Side-chain recognition between a nanobody and an addiction module antitoxin

The target is a protein from Pseudomonadota annotated as an addiction module antitoxin, and the sequence used here may be a single domain of it. The site is a largely helical surface, bordered by a strand near the amino terminus.

Target sequence: MSIKWTKTALASVDDIAGFIAKDNPTRATSFVLELQAAVTKLQAHPGMGRAGRVPGTRELVLHKNYIAIYRVRGDDVEILRLHHAARNL

Starting nanobody (VHH) sequence: QVQLQESGGGLVQAGGSLRLSCAASGFTFIPLSMGWYRQAPGKEREFVAAIWLGGRTNYADSVKGRFTISRDNAKNTVYLQMNSLKPEDTAVYYCAALGQRGSLIGLYWGQGTQVTVSS

Co-folded model of the target and the binder:
């Protein structure tokens, strides 16, 4: 399986990183790389997330309080967006 | 292949100005972030400035008000305008980009450009 980052997902990453970068620019960069490391597990295990609220989507907890919304389309895992888990619990 | 090419470094007297440029190529999309780090001899590399995809900017406290980062997305190039330079700004300045190549986001570095500020 290969990962496909959508523009909406990249905008989500930008928003998350931008908030962190106000106080810790280096941590913002390392955090993006941590989120990606979690997302890449879907290459081998595309079904490891839970069923998403929207039919056809799945959710993966990437880090405490951060979730990726994704879907499997053919040989691709499409990352649709990321958001803060506490607002959706 | 990702490449980051810095230019604009040199020797300048204290109080002077320089403008650094960094042209990026080989990314799948415009990088999420482009920025500058610097390393003085015998010291660890330190953050200077960054500009993010949405336009947000960040600066190290030591350069706020003197340095300005900007980005030209059409040219995939980031700039650092350095004003009121001080001898403590002397360092090798590295361009850094957080961007996607293929399916993966990574942190990429230029080769660096020397900035020397004399008294």
């Amino acid at each position: 399986m290969s990962i496909k980052w959508t523009k909406t997902a990249l905008a989500s990453v930008d928003d998350i990183a931008g908030f962190i970068a106000k106080d810790n620019p280096t941590r913002a960069t390392s955090f993006v790389l941590e989120l990606q490391a979690a997302v890449t597990k879907l290459q081998a295990h595309p079904g490891m997330g839970r069923a998403g609220r929207v039919p056809g989507t799945r959710e993966l907890v990437l880090h405490k309080n951060y979730i990726a919304i994704y879907r499997v389309r053919g040989d691709d895992v499409e990352i649709l967006r990321l958001h803060h888990a506490a607002r959706n619990l | 292949q990702v490449q980051l090419q810095e230019s604009g470094g040199g020797l300048v007297q204290a109080g002077g100005s320089l403008r650094l440029s960094c042209a990026a190529s080989g990314f799948t999309f415009i990088p999420l972030s482009m920025g500058w780090y610097r390393q003085a001899p015998g010291k660890e590399r330190e953050f200077v400035a960054a500009i993010w995809l949405g336009g947000r900017t960040n600066y190290a406290d030591s350069v706020k008000g003197r340095f300005t980062i900007s980005r030209d997305n059409a040219k995939n190039t980031v700039y650092l305008q350095m004003n009121s330079l001080k001898p403590e700004d002397t360092a090798v300045y590295y361009c850094a980009a957080l961007g996607q190549r293929g399916s993966l986001i990574g942190l990429y570095w230029g080769q660096g450009t020397q900035v020397t500020v004399s008294s």

All structures and binding effects here are model predictions, so experiments might show something different. Residues are numbered sequentially along each chain, not by an antibody scheme.

In the starting complex, the binder's CDR1 rests on target Leu10, and CDR2 lies along the helix bearing target Asp14, Ala17 and Ala21. CDR3 spans from target Thr29, Val32, Leu33 and Gln36 to the strand residues Ile3 and Trp5.

1. With asparagine in place of Leu98, the binder ranks far worse than the starting design. This CDR3 leucine lies against target Thr29, Val32 and Leu33, whereas the variant cannot be placed reliably on the target. A polar amide is probably a poor partner for this mostly nonpolar patch.

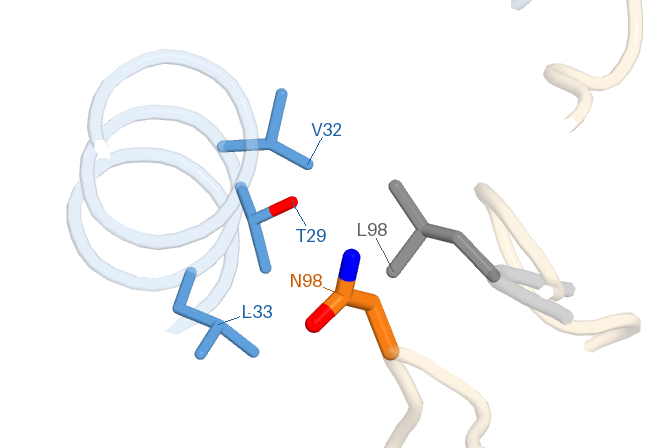
Asparagine (orange) in place of binder Leu98 (gray), with target Thr29, Val32 and Leu33 in blue. These views use one predicted model apiece and draw its polar contacts as dashes; the text counts only contacts that most of the models share.

2. Tyrosine in place of Leu32, in CDR1, is expected to hurt greatly. The leucine touches target Leu10, and with tyrosine no dependable binding arrangement emerges. The space may be too small for a rigid aromatic ring.

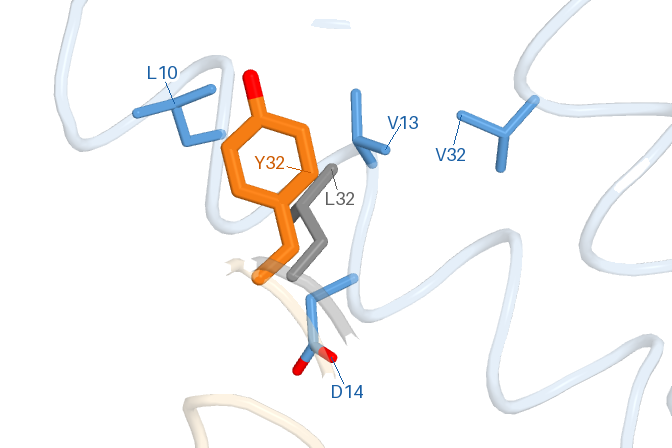
Tyrosine in place of binder Leu32, near target Leu10, Val13, Asp14 and Val32.

3. Serine in place of Ile105 makes predicted affinity much lower. This CDR3 isoleucine nestles against target Trp5 and Gln36 and forms a backbone hydrogen bond to the latter. Although serine has the same backbone, the variant's placement is uncertain, which suggests that nonpolar bulk helps anchor the loop.

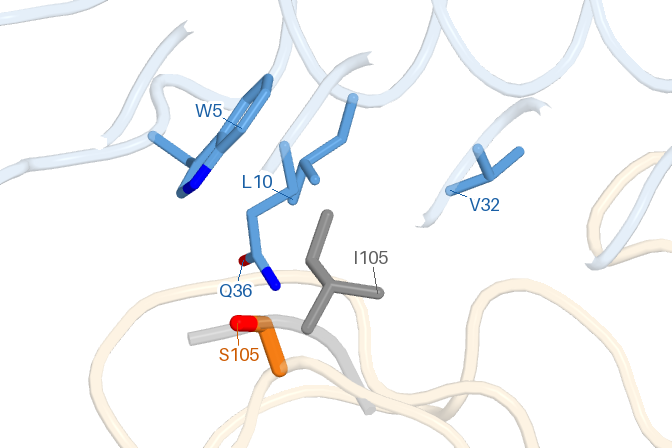
Serine in place of binder Ile105, overlaid on the earlier design's pose, with target Trp5, Leu10, Val32 and Gln36.

4. Isoleucine in place of Leu104, also in CDR3, comes out ahead in the prediction, and this variant becomes the current lead. Both isomers lean on target Gln36, so the contacts do not explain the gain. Branching nearer the backbone may steady the loop.

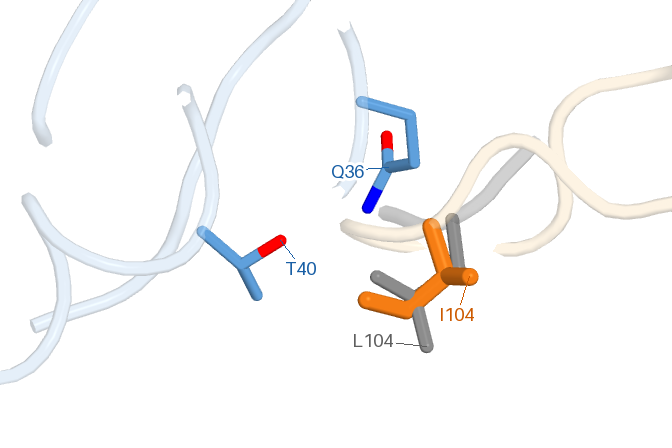
Isoleucine in place of binder Leu104, beside target Gln36 and Thr40.

5. Arginine in place of Trp52 ranks far worse than the current lead. The CDR2 tryptophan covers target Ala17, Ala21 and Ala28, while arginine meets only Gly18. Binder Leu53 also loses its packing and backbone hydrogen bond with target Asp14, and binder Arg56 leaves target Gly18. The small alanines probably form a shallow, nonpolar floor that suits a broad ring better than a flexible, charged chain.

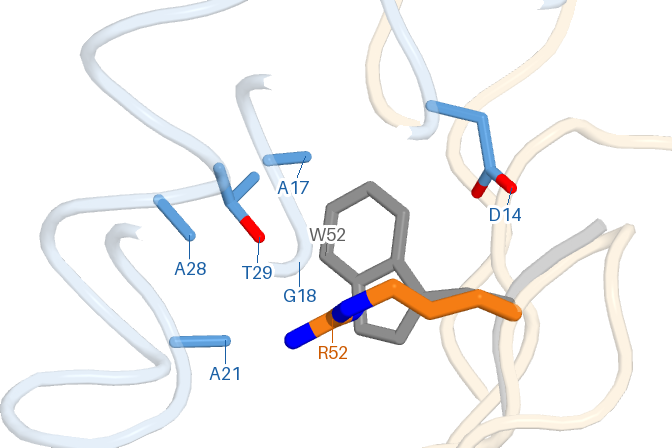
Arginine in place of binder Trp52, with target Asp14, Ala17, Gly18, Ala21 and Ala28.

6. Glutamate in place of Ser33 gives a better predicted binder and joins Ile104 in the current lead. The CDR1 serine has no lasting contact with the target, but glutamate hydrogen-bonds to target Thr29, and binder Trp52 gains contact with target Val32. The longer side chain seems to bring an acceptor within reach of the threonine hydroxyl.

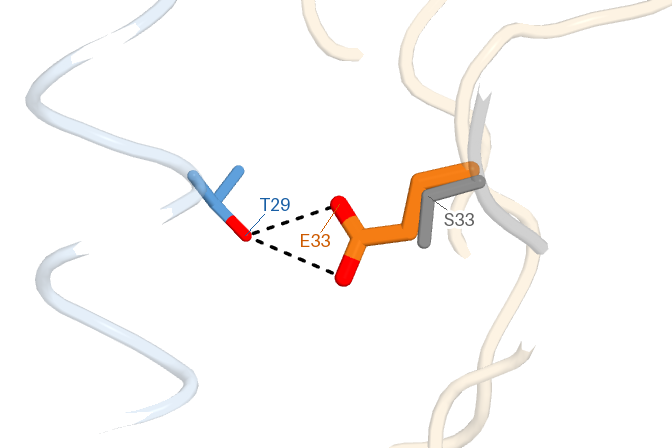
Glutamate in place of binder Ser33, beside target Thr29.

7. Leucine in place of Glu33 comes out behind in the prediction. It only grazes target Thr29, and the hydrogen bond disappears. Binder Tyr37 gains a hydrogen bond to target Thr26 as binder Phe47 loses contact there, and binder Trp52 trades target Val32 for Ala21. These adjustments apparently fail to make up for the missing carboxylate.

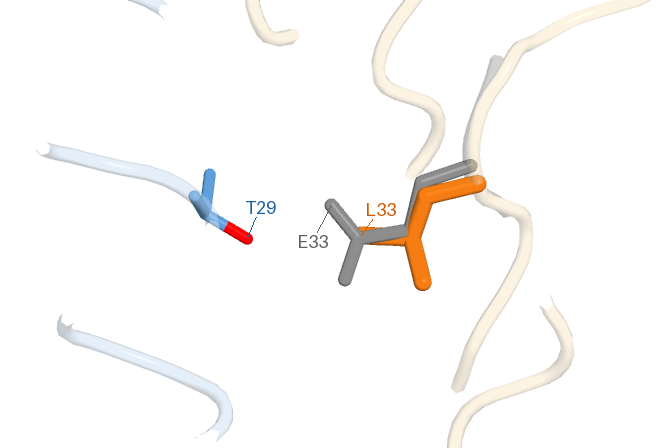
Leucine in place of binder Glu33, beside target Thr29.

8. Predicted affinity is far lower with phenylalanine in place of Ile105. The variant keeps the contacts with target Trp5 and Gln36 and also reaches target Leu10, but binder Leu32 loses its own hold on Leu10. The ring may be crowding out a neighbor, so an added contact need not be a net gain.

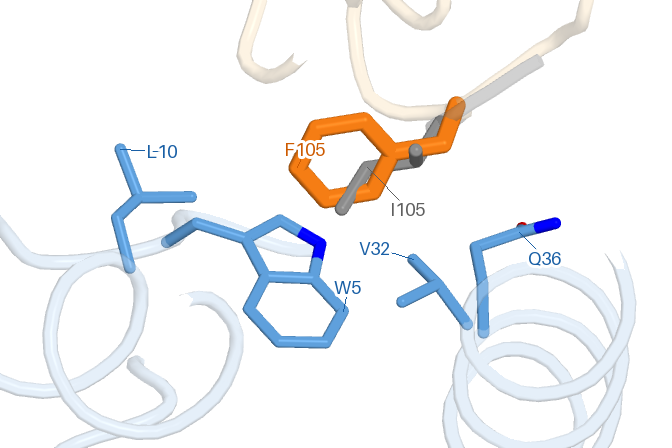
Phenylalanine in place of binder Ile105, among target Trp5, Leu10, Val32 and Gln36.

9. Isoleucine in place of Leu98 yields a much poorer predicted binder. It retains target Thr29 but gives up Val32 and Leu33. Elsewhere, binder Glu33 loses its hydrogen bond, binder Trp52 shifts from target Val32 toward Gly18 and Ala21, and binder Arg56 comes near the like charge of target Lys22. Hydrophobicity alone appears insufficient here, since moving one branch seems to reseat much of the interface.

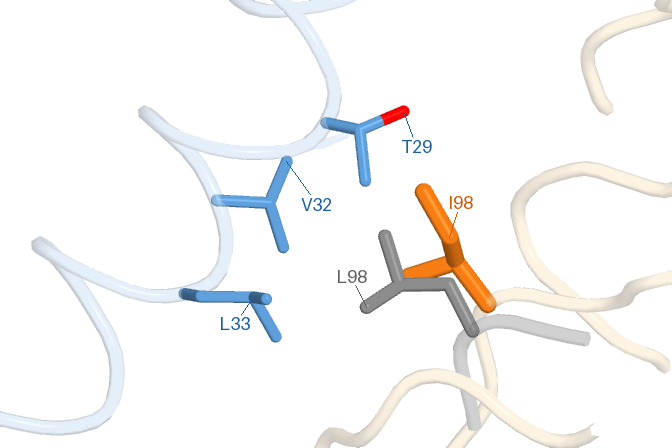
Isoleucine in place of binder Leu98, with target Thr29, Val32 and Leu33.

10. Leucine in place of Ser103, in CDR3, ranks far worse. In the current lead, the serine sits against target Ile3 and hydrogen-bonds to its backbone, whereas leucine touches target Ser2 instead. A bulky side chain may keep the loop from settling against the strand.

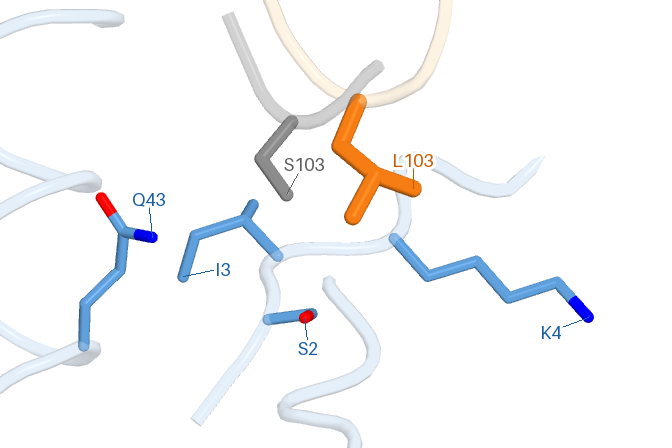
Leucine in place of binder Ser103, near target Ser2, Ile3, Lys4 and Gln43.

11. Leucine in place of Ile105 is expected to hurt, though less than serine or phenylalanine. It preserves the contacts with target Trp5 and Gln36 and adds Leu10 and Val32, while binder Ser103 gains a backbone hydrogen bond to target Gln36. However, binder Leu32 moves from target Leu10 to Asp14, and binder Leu98 parts from target Thr29. As with phenylalanine, the cost may lie in disturbed neighbors.

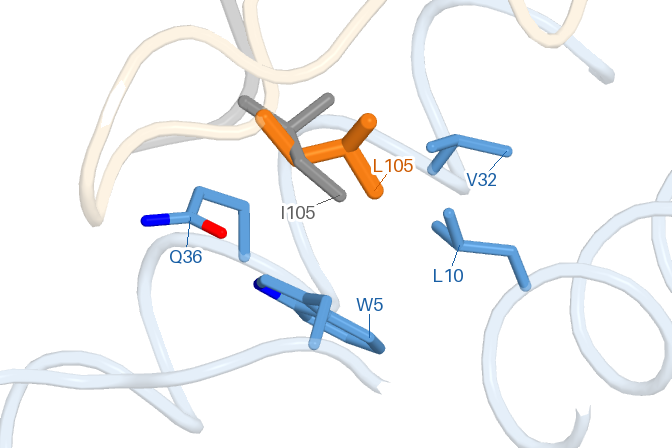
Leucine in place of binder Ile105, among target Trp5, Leu10, Val32 and Gln36.

12. With glycine in place of Ser103, predicted affinity is higher, and the mutation is carried forward with Glu33 and Ile104. The serine's contacts with target Ile3 give way to a backbone hydrogen bond to target Trp5, and binder Ile104 regains contact with target Gln36. Together with the leucine result, this suggests that a small, flexible residue lets the main chain fit the strand.

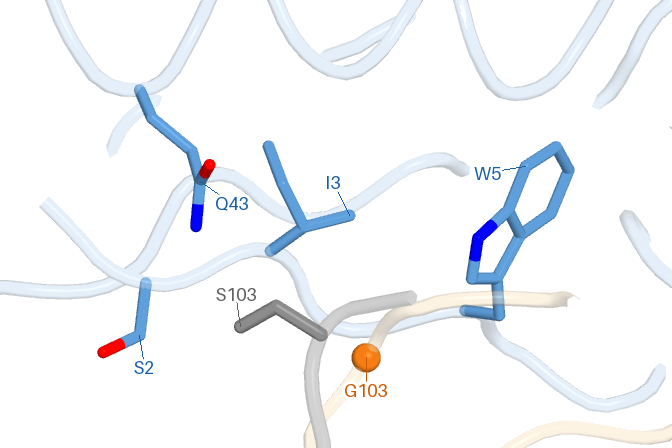
Glycine in place of binder Ser103, near target Ser2, Ile3, Trp5 and Gln43.

13. Leucine in place of Arg56, in CDR2, ranks about level with the current lead and is not kept. The arginine forms salt bridges with target Asp14 and Asp15 in the starting design, but by now it simply rests on target Gly18. Leucine touches Gly18 and also target Lys22, so the positive charge appears dispensable.

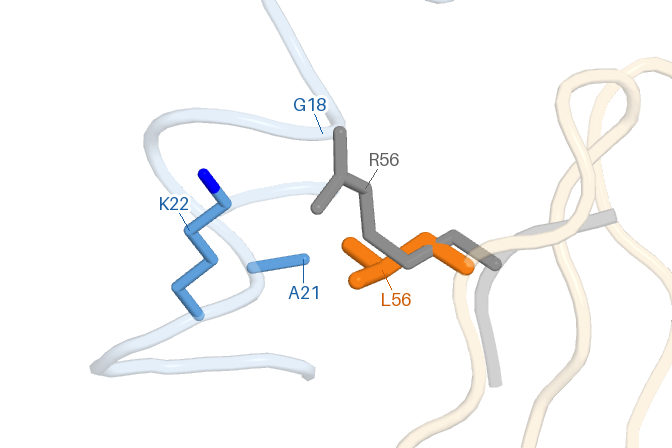
Leucine in place of binder Arg56, with target Gly18, Ala21 and Lys22.

14. Threonine in place of Glu33 falls far behind in the prediction. It makes no persistent target contact, and the hydrogen bond to target Thr29 is lost. As with leucine here, binder Phe47 leaves target Thr26 and binder Trp52 exchanges target Val32 for Ala21. Threonine is polar but probably too short to bridge the gap.

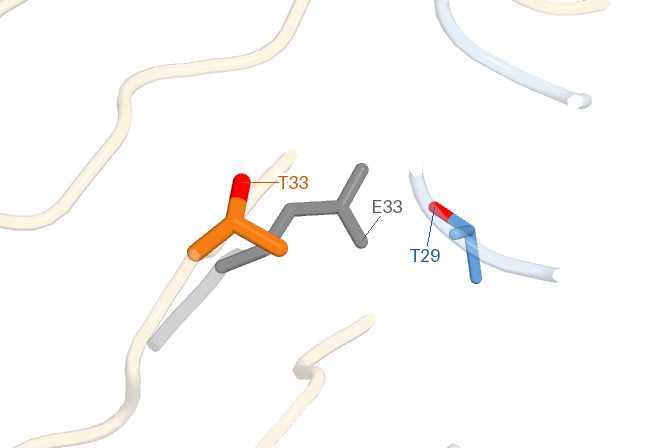
Threonine in place of binder Glu33, beside target Thr29.

15. Glycine in place of Arg56 leaves predicted affinity about the same, and the current lead stands. The contact with target Gly18 vanishes, as does the packing of binder Leu32 against target Val13 and of binder Leu53 against target Asp14. That the whole side chain can go suggests it contributes little overall.

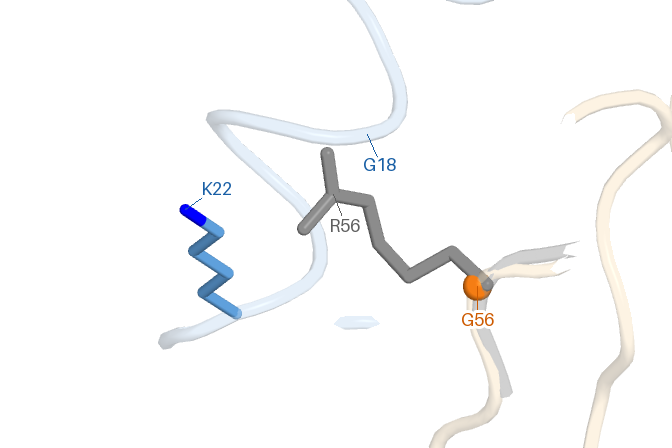
Glycine in place of binder Arg56, with target Gly18 and Lys22.

16. Methionine in place of Leu32 makes a poorer predicted binder. Leucine touches both target Leu10 and Val13, while methionine keeps only Val13. Binder Trp52 also slips from target Val32 to Ala21, and binder Leu53 loses its packing with target Asp14. Given the tyrosine result, a compact, branched side chain seems to fit better than a longer one.

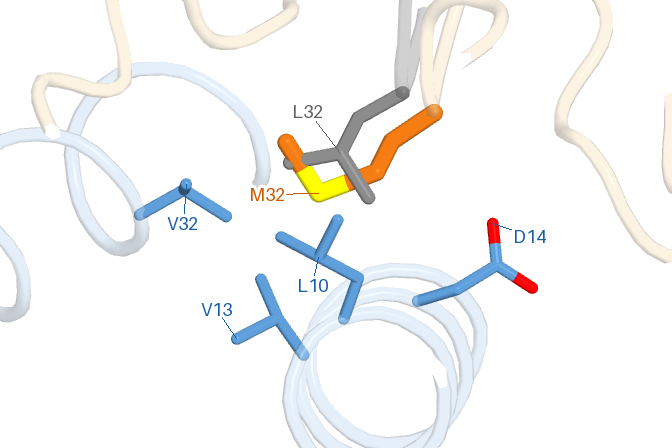
Methionine in place of binder Leu32, near target Leu10, Val13, Asp14 and Val32.

17. The ranking hardly changes with leucine in place of Gln100, so the glutamine stays. Either CDR3 side chain lies against target Trp5, though with leucine, binder Gly103 loses its backbone hydrogen bond to that residue. A more hydrophobic contact might offset the loss, or the bond may matter little by itself.

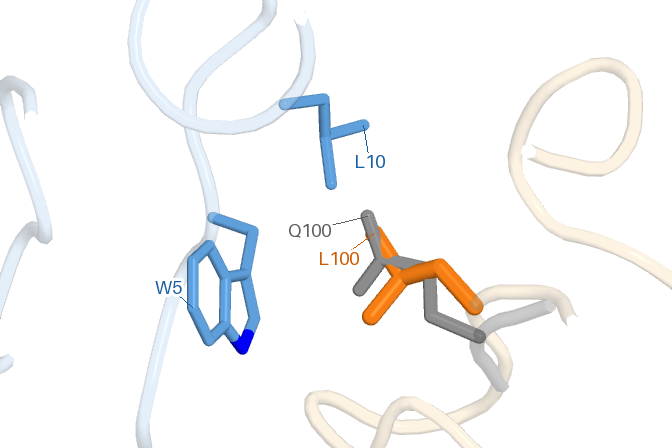
Leucine in place of binder Gln100, beside target Trp5 and Leu10.

18. Valine in place of Trp52 is expected to hurt severely. In the current lead, tryptophan stretches across target Ala17, Ala28 and Val32, and the valine variant finds no well-defined position on the target. With the arginine result, this implies that the site needs a side chain that is broad as well as nonpolar.

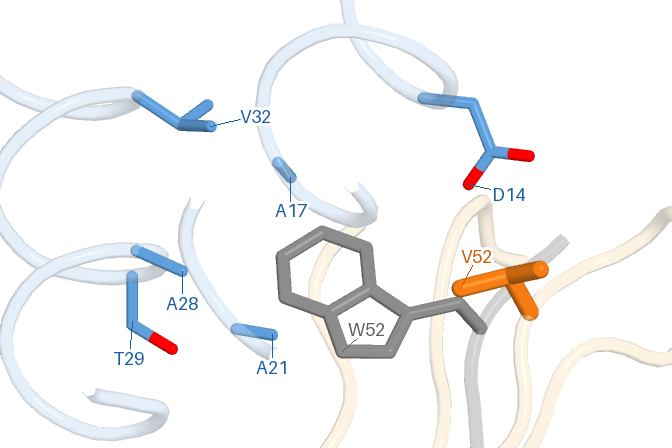
Valine in place of binder Trp52, with target Ala17, Ala21, Ala28 and Val32.

The best design overall is the one from trial 12, which ranks far better than the start. It carries glutamate in place of Ser33, glycine in place of Ser103 and isoleucine in place of Leu104, and its interface is predicted with confidence.

Final nanobody sequence: QVQLQESGGGLVQAGGSLRLSCAASGFTFIPLEMGWYRQAPGKEREFVAAIWLGGRTNYADSVKGRFTISRDNAKNTVYLQMNSLKPEDTAVYYCAALGQRGGIIGLYWGQGTQVTVSS

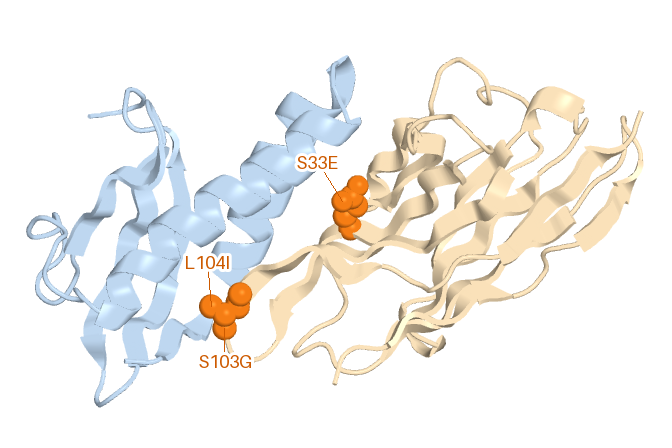
The final complex, with the target pale blue, the binder pale orange and the changed binder residues 33, 103 and 104 as orange spheres.

Against this target, the predictions favor a closely fitted nonpolar core. The binder's broad Trp52 ring covers target Ala17, Ala28 and Val32, and its Leu32 meets target Leu10 and Val13. Its Leu98 lies on target Thr29, Val32 and Leu33, and its Ile105 sits among target Trp5, Val32 and Gln36. Every replacement tried at these binder positions ranks worse, even exchanges between leucine and isoleucine.

Around that core, the predictions favor glutamate at binder position 33, long enough to hydrogen-bond to target Thr29, along with glycine at 103 beside the target strand and isoleucine at 104 against target Gln36. Binder positions 56 and 100 tolerate the mutations tried. The hydrogen bonds from CDR2 to target Asp14 and Ala21 appear in both the starting and final designs, though binder Leu53, Gly54 and Asn58, which make them, are untested.

The predictions disfavor polar or undersized side chains in the core, aromatic rings at binder positions 32 and 105, bulk at 103, and short or nonpolar residues at 33. They also caution against new contacts gained at the expense of a neighbor's.